# Side-chain swaps in a nanobody against a Rhodococcus general stress protein

The starting design is a nanobody modelled against a Rhodococcus general stress protein with an FMN-binding split barrel domain. The target sequence may cover just one domain of that protein. All structures here are computer models, and every effect on binding is predicted from them rather than measured.

Target sequence: MAAENVEKLHALLRTLDTVMVTTVDDQNRLISRPMALRMGDFGGTLFFLAPTNSRIISHIAARSAVNISFTSANSSVSLTGTADFTTNYNSVAEHWHSMLAPWLPRGTTGAALIEVTIDEARFWSVPHGSTGATGA

Starting nanobody: QVQLVESGGGLVQAEGSLRLSCLVSGDTFSRALLGWYRQAPGKQREFVARISRLGIIRYADSVRGRFTISKDNSKKTLYLQMGSLQPEDTAVYYCRLAGLYSYWGQGTQVTVSS

This is the structural model for those sequences.
Amino acid sequence: MAAENVEKLHALLRTLDTVMVTTVDDQNRLISRPMALRMGDFGGTLFFLAPTNSRIISHIAARSAVNISFTSANSSVSLTGTADFTTNYNSVAEHWHSMLAPWLPRGTTGAALIEVTIDEARFWSVPHGSTGATGA
Amino acid sequence: QVQLVESGGGLVQAEGSLRLSCLVSGDTFSRALLGWYRQAPGKQREFVARISRLGIIRYADSVRGRFTISKDNSKKTLYLQMGSLQPEDTAVYYCRLAGLYSYWGQGTQVTVSS
């Protein structure tokens, strides 16, 4: 992916609180939900926290392929990713923030850290007054 | 800019062991999803093992228990320790740095004789 597209992606992501994360369930259906985005040092990796017993964790345990999508300003973005997760206490605690409390009422107790490596990004710009798209 | 150089391949007897190394240039090593893939003649390249930025490890079922992936961030080197080698492990083994900038090494030949 070209360097200017990576910088554009990083800039768009910094403006977001949540993104849509899509996983594959045990019936081979695509299931999406909003997730609070955790960005540290970007580096092409996105982090999310979820309860260990949540559906998203069970989906990722069986299939690592995920999609992340969002719309920001006049851009729509689709990210193809590879997901892993860990319940390692230090990893979970390192990515915790109090803003996550409404999403995780037990805090870091019973939480998993989801790690998504971005494999591909596609961008569409919506021209003023149209619904056209241009792929990246 | 980023170069991946595999080494450690060769000819080995069945039930033998080899250790592959992949030296990665550049600053992205510690933040990358790193992996090993292999390609036997006439077959598609297949996944062998990966280790994520956080150190989360996954193996292909065919190598689980026999192969061990590891990395050394200070040496920018990815390793694959291969034990209990069988003839079906014969392939060119490739190092990969995955992500937004995806890079492949040139490959190193592993040949397991019976």

Residues are numbered sequentially along each chain, without an antibody numbering scheme.

The nanobody's CDR2 lies across the target's strands. Its Arg50 and Arg58 form salt bridges with target Asp84, Ser52 hydrogen-bonds to target Glu115, and Leu54 and Ile56 rest on the surrounding surface. From CDR1, Arg31 pairs with target Asp41, and Leu33 covers target Thr82 and Thr117. In CDR3, Leu100 settles among hydrophobic target residues, while Tyr101 lies against the target's N-terminal end.

Each round makes a swap in the incumbent, the best design so far, and is judged against it.

## Round 1: R58N

With R58N in CDR2, the nanobody is predicted to bind far more weakly. Arg58 reaches target Asp84 with a long, positively charged side chain, whereas asparagine is short and neutral. Losing that reach or charge may be the cause, but the variant cannot be placed reliably on the target, so its contacts are unknown. The starting design stays.

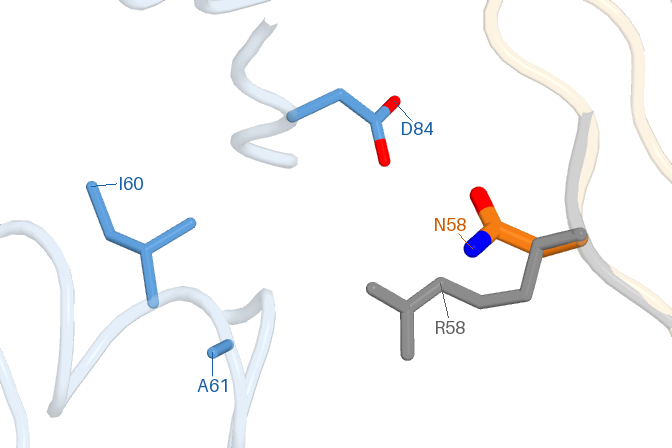
R58N overlaid on the earlier design's pose near target Ile60, Ala61 and Asp84, with the old side chain gray, the new one orange and target residues blue. Each close-up shows one of several predicted models, with close polar atoms joined by dashes; some don't hold up in repeat predictions, and the text doesn't count them.

## Round 2: L100K

L100K, in CDR3, scores far below the incumbent. Leu100 nestles among target Met1, Val6, Leu9, Phe42, Gly44 and Ile118, and its backbone hydrogen-bonds to those of Met1 and Ile118. The lysine variant has no dependable binding arrangement. A likely reason is the cost of taking a charged group out of water into such oily surroundings. Leucine is kept.

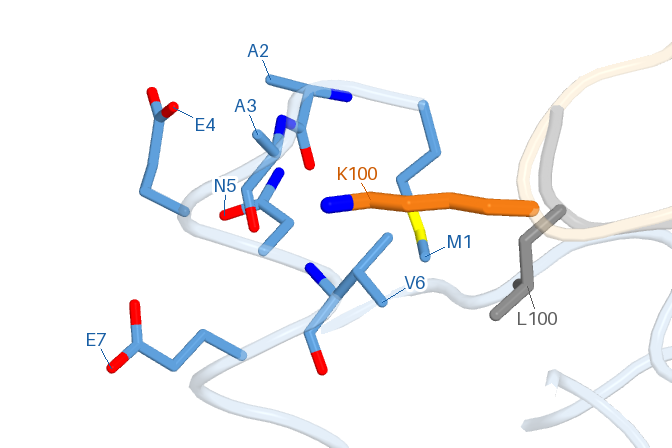
L100K overlaid on the earlier design's pose, beside target residues Met1 through Glu7.

## Round 3: S52N

After S52N in CDR2, predicted binding is greatly reduced. The small hydroxyl of Ser52 hydrogen-bonds to target Glu115. Asparagine can also donate hydrogen bonds, but its amide takes more room and may fit poorly here. The model leaves the variant's position uncertain, and the swap is dropped.

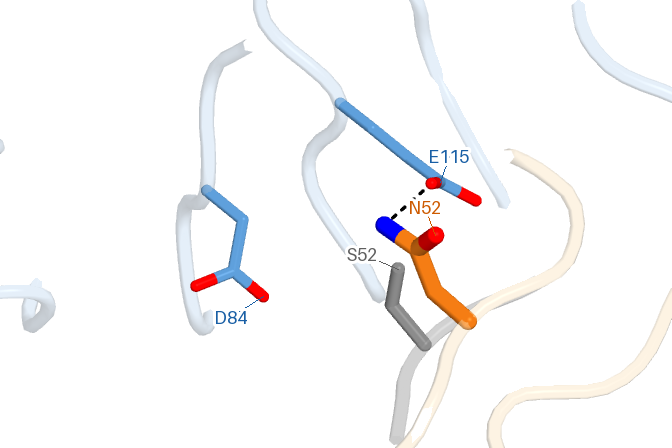
Position 52 in S52N, with target Asp84 and Glu115.

## Round 4: S102V

S102V, in CDR3, comes out ahead in the prediction. Ser102 has no consistent contact with the target, whereas the branched valine rests against target Asp119. Nanobody Arg96 also gains a salt bridge to that aspartate, although Leu100 loses its backbone hydrogen bond to target Met1. Valine may add contact surface and help position the loop for the new charge pair. This variant becomes the incumbent.

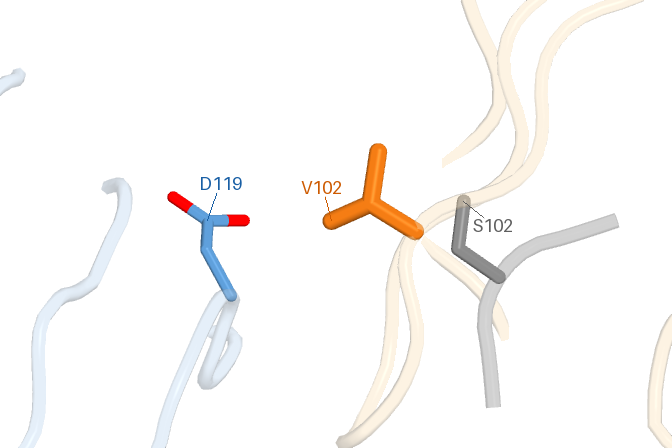
S102V next to target Asp119.

## Round 5: G99N

Adding G99N in CDR3 gives a design predicted to bind much more tightly. Gly99 only grazes target Gly44, Thr117 and Ile118. Asparagine supplies a side chain that hydrogen-bonds to the backbone of target Gly43, a suitable partner for an amide in this glycine-containing loop.

Other contacts shift too. Nanobody Tyr101 gains a backbone hydrogen bond with target Asp119 while leaving Ala2 and Val6. Arg53 trades a bond to the target backbone at Asp41 for one at Phe42, and Arg31 settles against target Gly43. The gain may reflect both the asparagine's own bond and a better seated CDR3. The incumbent is now G99N/S102V.

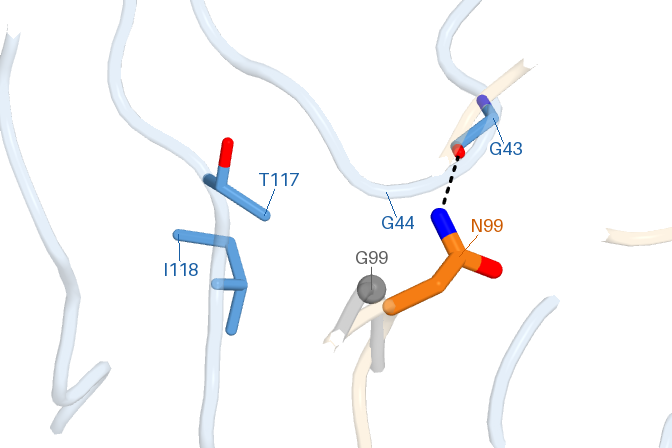
G99N among target Gly43, Gly44, Thr117 and Ile118.

## Round 6: S52R

With S52R in CDR2, the design falls far behind in the prediction. Arginine might seem a natural replacement for a serine bonded to the acidic target Glu115, yet no trustworthy placement emerges. As with asparagine, the side chain may be too large for the space, whatever its charge offers. Serine stays.

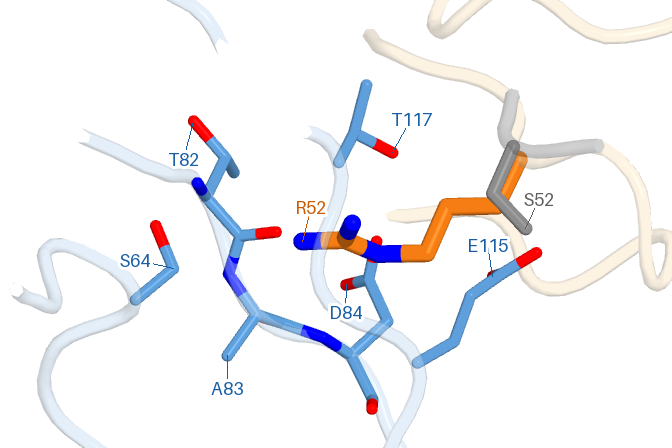
S52R overlaid on the earlier design's pose, with target Ser64, Thr82, Ala83, Asp84, Glu115 and Thr117.

## Round 7: A98K

A98K, in CDR3, sharply reduces predicted binding. Ala98 just brushes target Thr117, Ile118 and Asp119. Lysine hydrogen-bonds to the Ile118 backbone and lies against Asp119, and the nanobody gains contacts with target Asp41 and Met1. However, its Arg31, Leu33 and Arg53 lose their contacts with target Gly43, Thr82 and Phe42, respectively. The long side chain may shift how the whole nanobody sits. Alanine is retained.

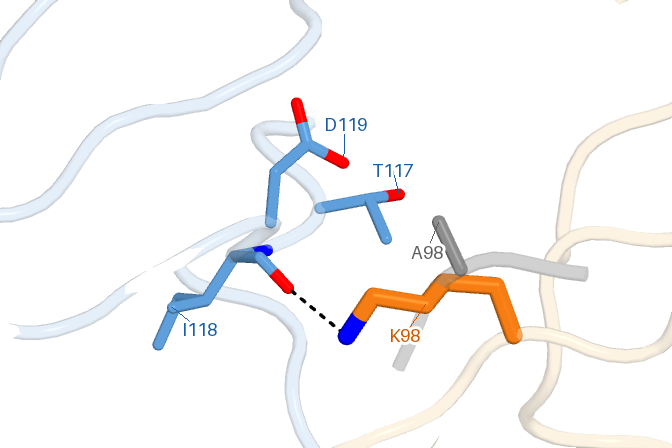
A98K beside target Thr117, Ile118 and Asp119.

## Round 8: R50A

The CDR2 swap R50A scores far below the incumbent. Arg50 forms a salt bridge with target Asp84, and alanine removes both the charge and most of the side chain. Either loss could matter, and the modelled complex is too uncertain to separate them. The incumbent stands.

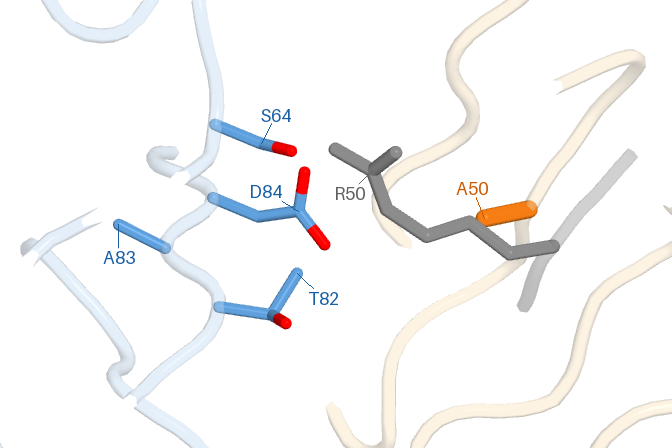
R50A with target Ser64, Thr82, Ala83 and Asp84.

## Round 9: Y101I

Y101I, in CDR3, leaves predicted binding essentially unchanged. Tyr101 holds target Asp119 through a backbone-to-backbone hydrogen bond. Isoleucine lacks that bond and instead touches Thr134, near the target's C-terminal end. The aromatic ring seems to contribute little, but with nothing gained, tyrosine stays.

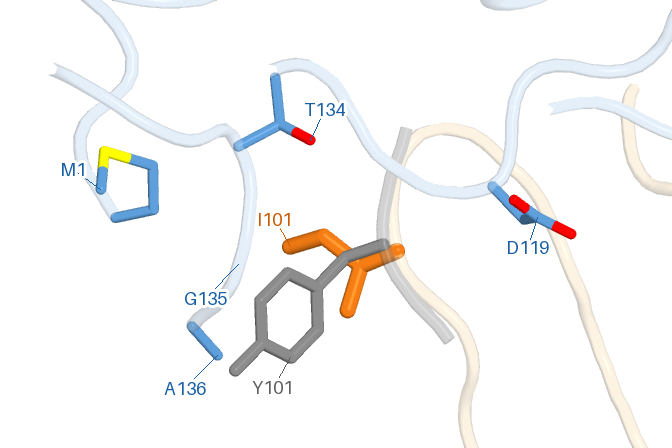
Y101I with target Met1, Asp119, Thr134, Gly135 and Ala136.

## Round 10: Y101K

With Y101K at the same position, the design scores about level with the incumbent. Lysine keeps the backbone bond to target Asp119 and adds a contact with target Met1. Aromatic, aliphatic and charged side chains all fare similarly, suggesting that this position is only loosely constrained. The swap is not carried forward.

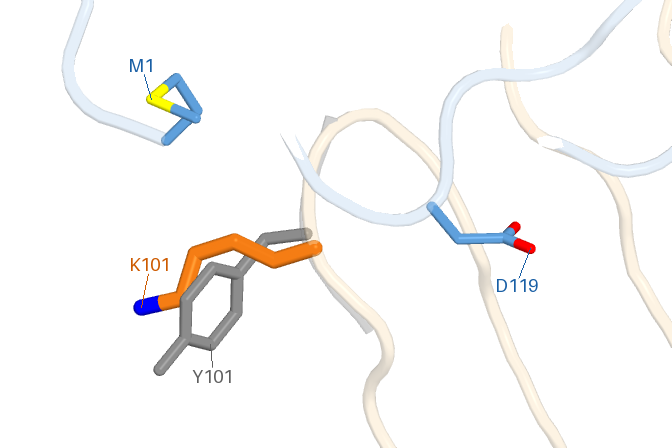
Y101K with target Met1 and Asp119.

## Round 11: A98H

A98H, in CDR3, is predicted to bind much more weakly. Where alanine makes only glancing contact, histidine presses against target Thr117 and Asp119 and hydrogen-bonds to Asp119 and the Ile118 backbone. Nanobody Arg53 gains a bond to the backbone of target Asp41, but Arg96 and Tyr101 lose their bonds to Asp119, and Arg31 leaves target Gly43. Like lysine, histidine seems to win its own contacts by disturbing the surrounding fit. Ala98 remains.

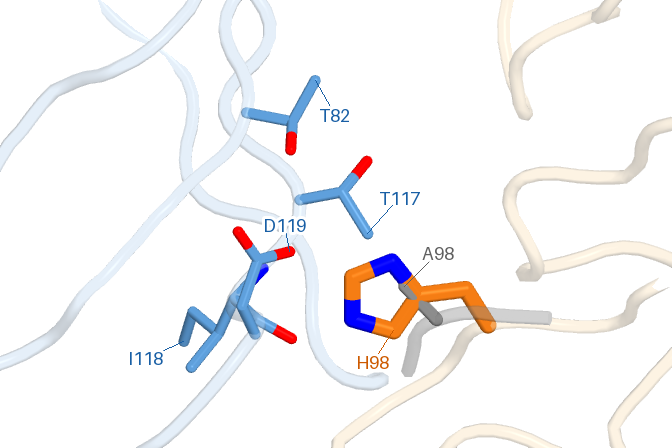
A98H with target Thr82, Thr117, Ile118 and Asp119.

## Round 12: S52N

S52N, now made in the G99N/S102V design, comes out far behind in the prediction. Asparagine preserves serine's hydrogen bond to target Glu115 and also lies against that residue. Nanobody Arg50 gains a bond to target Ser64, while Tyr101 picks up target Ala2 and loses its backbone bond to Asp119. These changes do not explain so large a drop, though crowding remains plausible. Serine is kept.

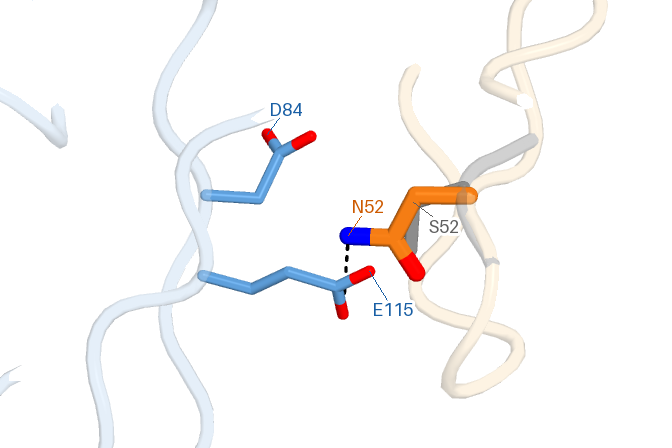
S52N in the G99N/S102V design, with target Asp84 and Glu115.

## Round 13: L54N

After L54N in CDR2, predicted binding is reduced. Leu54 lies against target Phe47 and Glu115, and its backbone hydrogen-bonds to the glutamate. Asparagine still touches and bonds to Glu115 but gives up Phe47. Nanobody Arg53 also exchanges its bond to the target's Phe42 backbone for contact with Thr45. A polar amide is probably a poorer neighbor than leucine for the Phe47 ring. The swap is set aside.

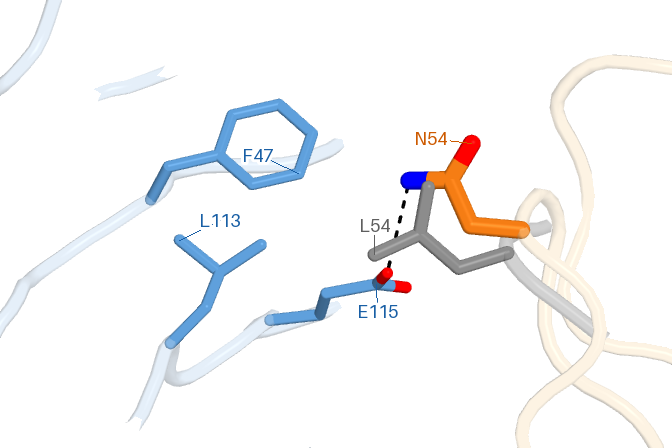
L54N with target Phe47, Leu113 and Glu115.

## Round 14: S52P

S52P, in CDR2, scores far below the incumbent. Proline has neither a hydroxyl nor a backbone NH to offer target Glu115, and its ring could distort the loop. The model finds no convincing way to seat this variant. All the replacements tried here suggest a need for serine's combination of small size and hydrogen bonding, and Ser52 stays.

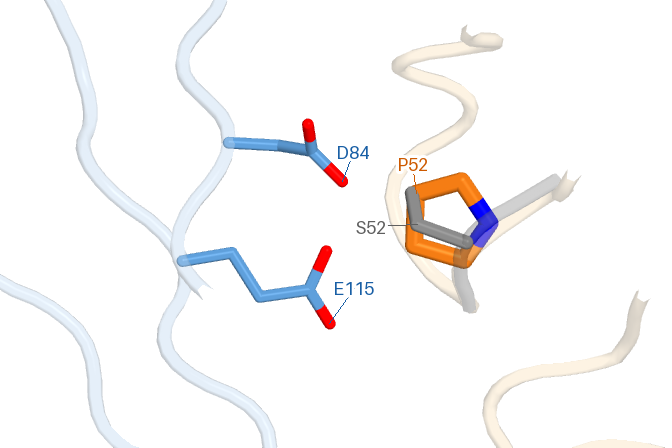
S52P with target Asp84 and Glu115.

## Round 15: R50K

With R50K in CDR2, predicted binding is about the same. Lysine does not reproduce the salt bridge to target Asp84 and only skims target Ser64 and Thr82. The bridge between nanobody Arg96 and target Asp119 also disappears, so neither pairing looks indispensable. Given the result with alanine, a long, positive side chain may matter more at position 50 than an exact bond. Arginine is retained.

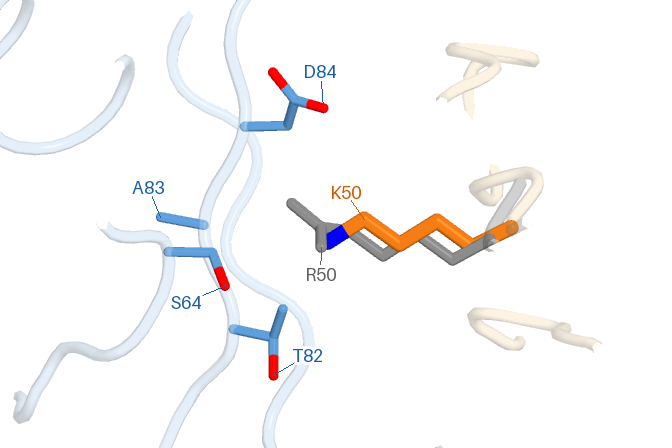
R50K with target Ser64, Thr82, Ala83 and Asp84.

## Round 16: L100I

L100I, in CDR3, makes no clear difference to predicted binding. Like leucine, isoleucine sits against target Val6, Phe42, Gly44 and Ile118 and keeps the backbone bond to Ile118. It adds a backbone bond to target Glu120. Nanobody Tyr101 gains contact with target Ala2 but loses its bond to Asp119, and Arg53 loses its bond to target Phe42. Set beside lysine, this suggests that hydrophobic character counts for more than exact branching. Leucine stays.

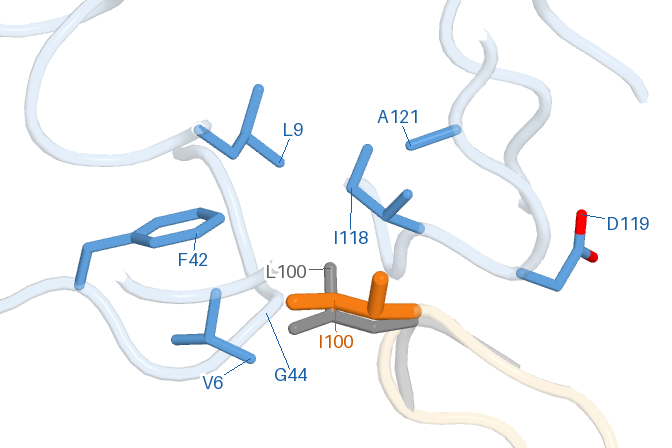
L100I among target Val6, Leu9, Phe42, Gly44, Ile118, Asp119 and Ala121.

## Round 17: R96P

R96P, at the base of CDR3, is predicted to bind far more weakly. Proline cannot make the arginine's salt bridge to target Asp119, and the variant's placement is unresolved. Since R50K loses that bridge at no clear cost, proline probably does further harm, perhaps by distorting the backbone that launches CDR3. Arg96 is kept.

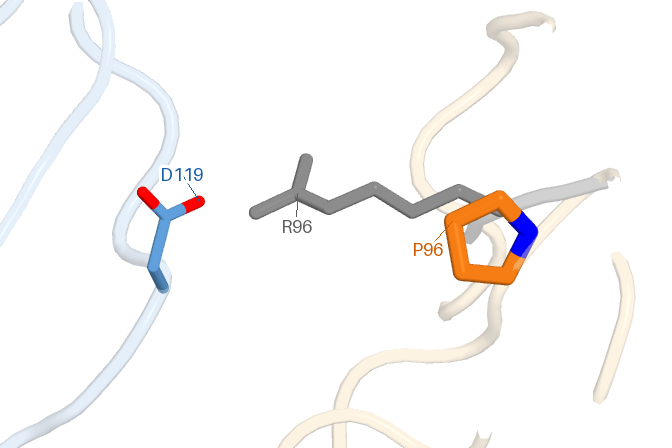
R96P overlaid on the earlier design's pose, near target Asp119.

## The resulting design

The best design overall is G99N/S102V. It is predicted to bind much more tightly than the starting nanobody, and its interface is modelled with confidence.

Final nanobody: QVQLVESGGGLVQAEGSLRLSCLVSGDTFSRALLGWYRQAPGKQREFVARISRLGIIRYADSVRGRFTISKDNSKKTLYLQMGSLQPEDTAVYYCRLANLYVYWGQGTQVTVSS

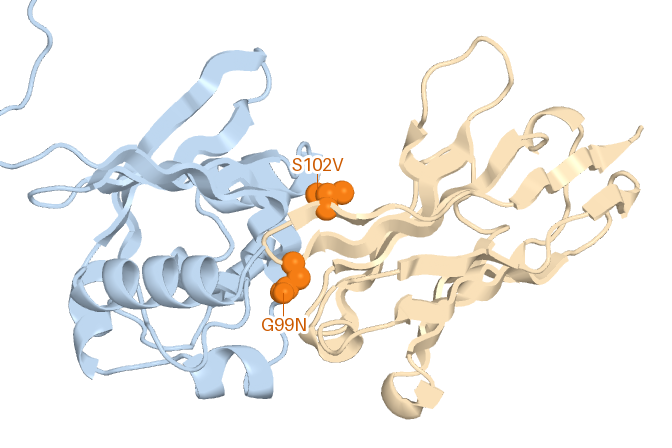
The whole final complex, with the target pale blue, the nanobody pale orange and the side chains that differ from the start as orange spheres.

## What this target wants from a binder

In CDR3, the predictions favor asparagine at 99 to bond with the backbone of target Gly43, and valine at 102 against target Asp119, which also pairs with nanobody Arg96. They favor leucine or isoleucine at 100 for the hydrophobic patch around target Val6, Phe42 and Ile118. Position 98 does best with the small alanine, while 101 accepts varied side chains.

In CDR2, they favor serine at 52 facing target Glu115, leucine at 54 against target Phe47, and arginine or lysine at 50 near target Asp84. Arginine is preferred to asparagine at 58, though that comparison comes from the starting design, and in the final model Arg58 bonds to the backbone of target Ala61. Nanobody Arg31, Leu33, Arg53 and Ile56 also contact the target, but no swap tests them.

The predictions argue against bulk at 52 or 98, charge at 100, a polar amide at 54, shortened side chains at 50 or 58, and proline at 52 or 96. On this target, an added contact appears to help only when the surrounding fit can accommodate it.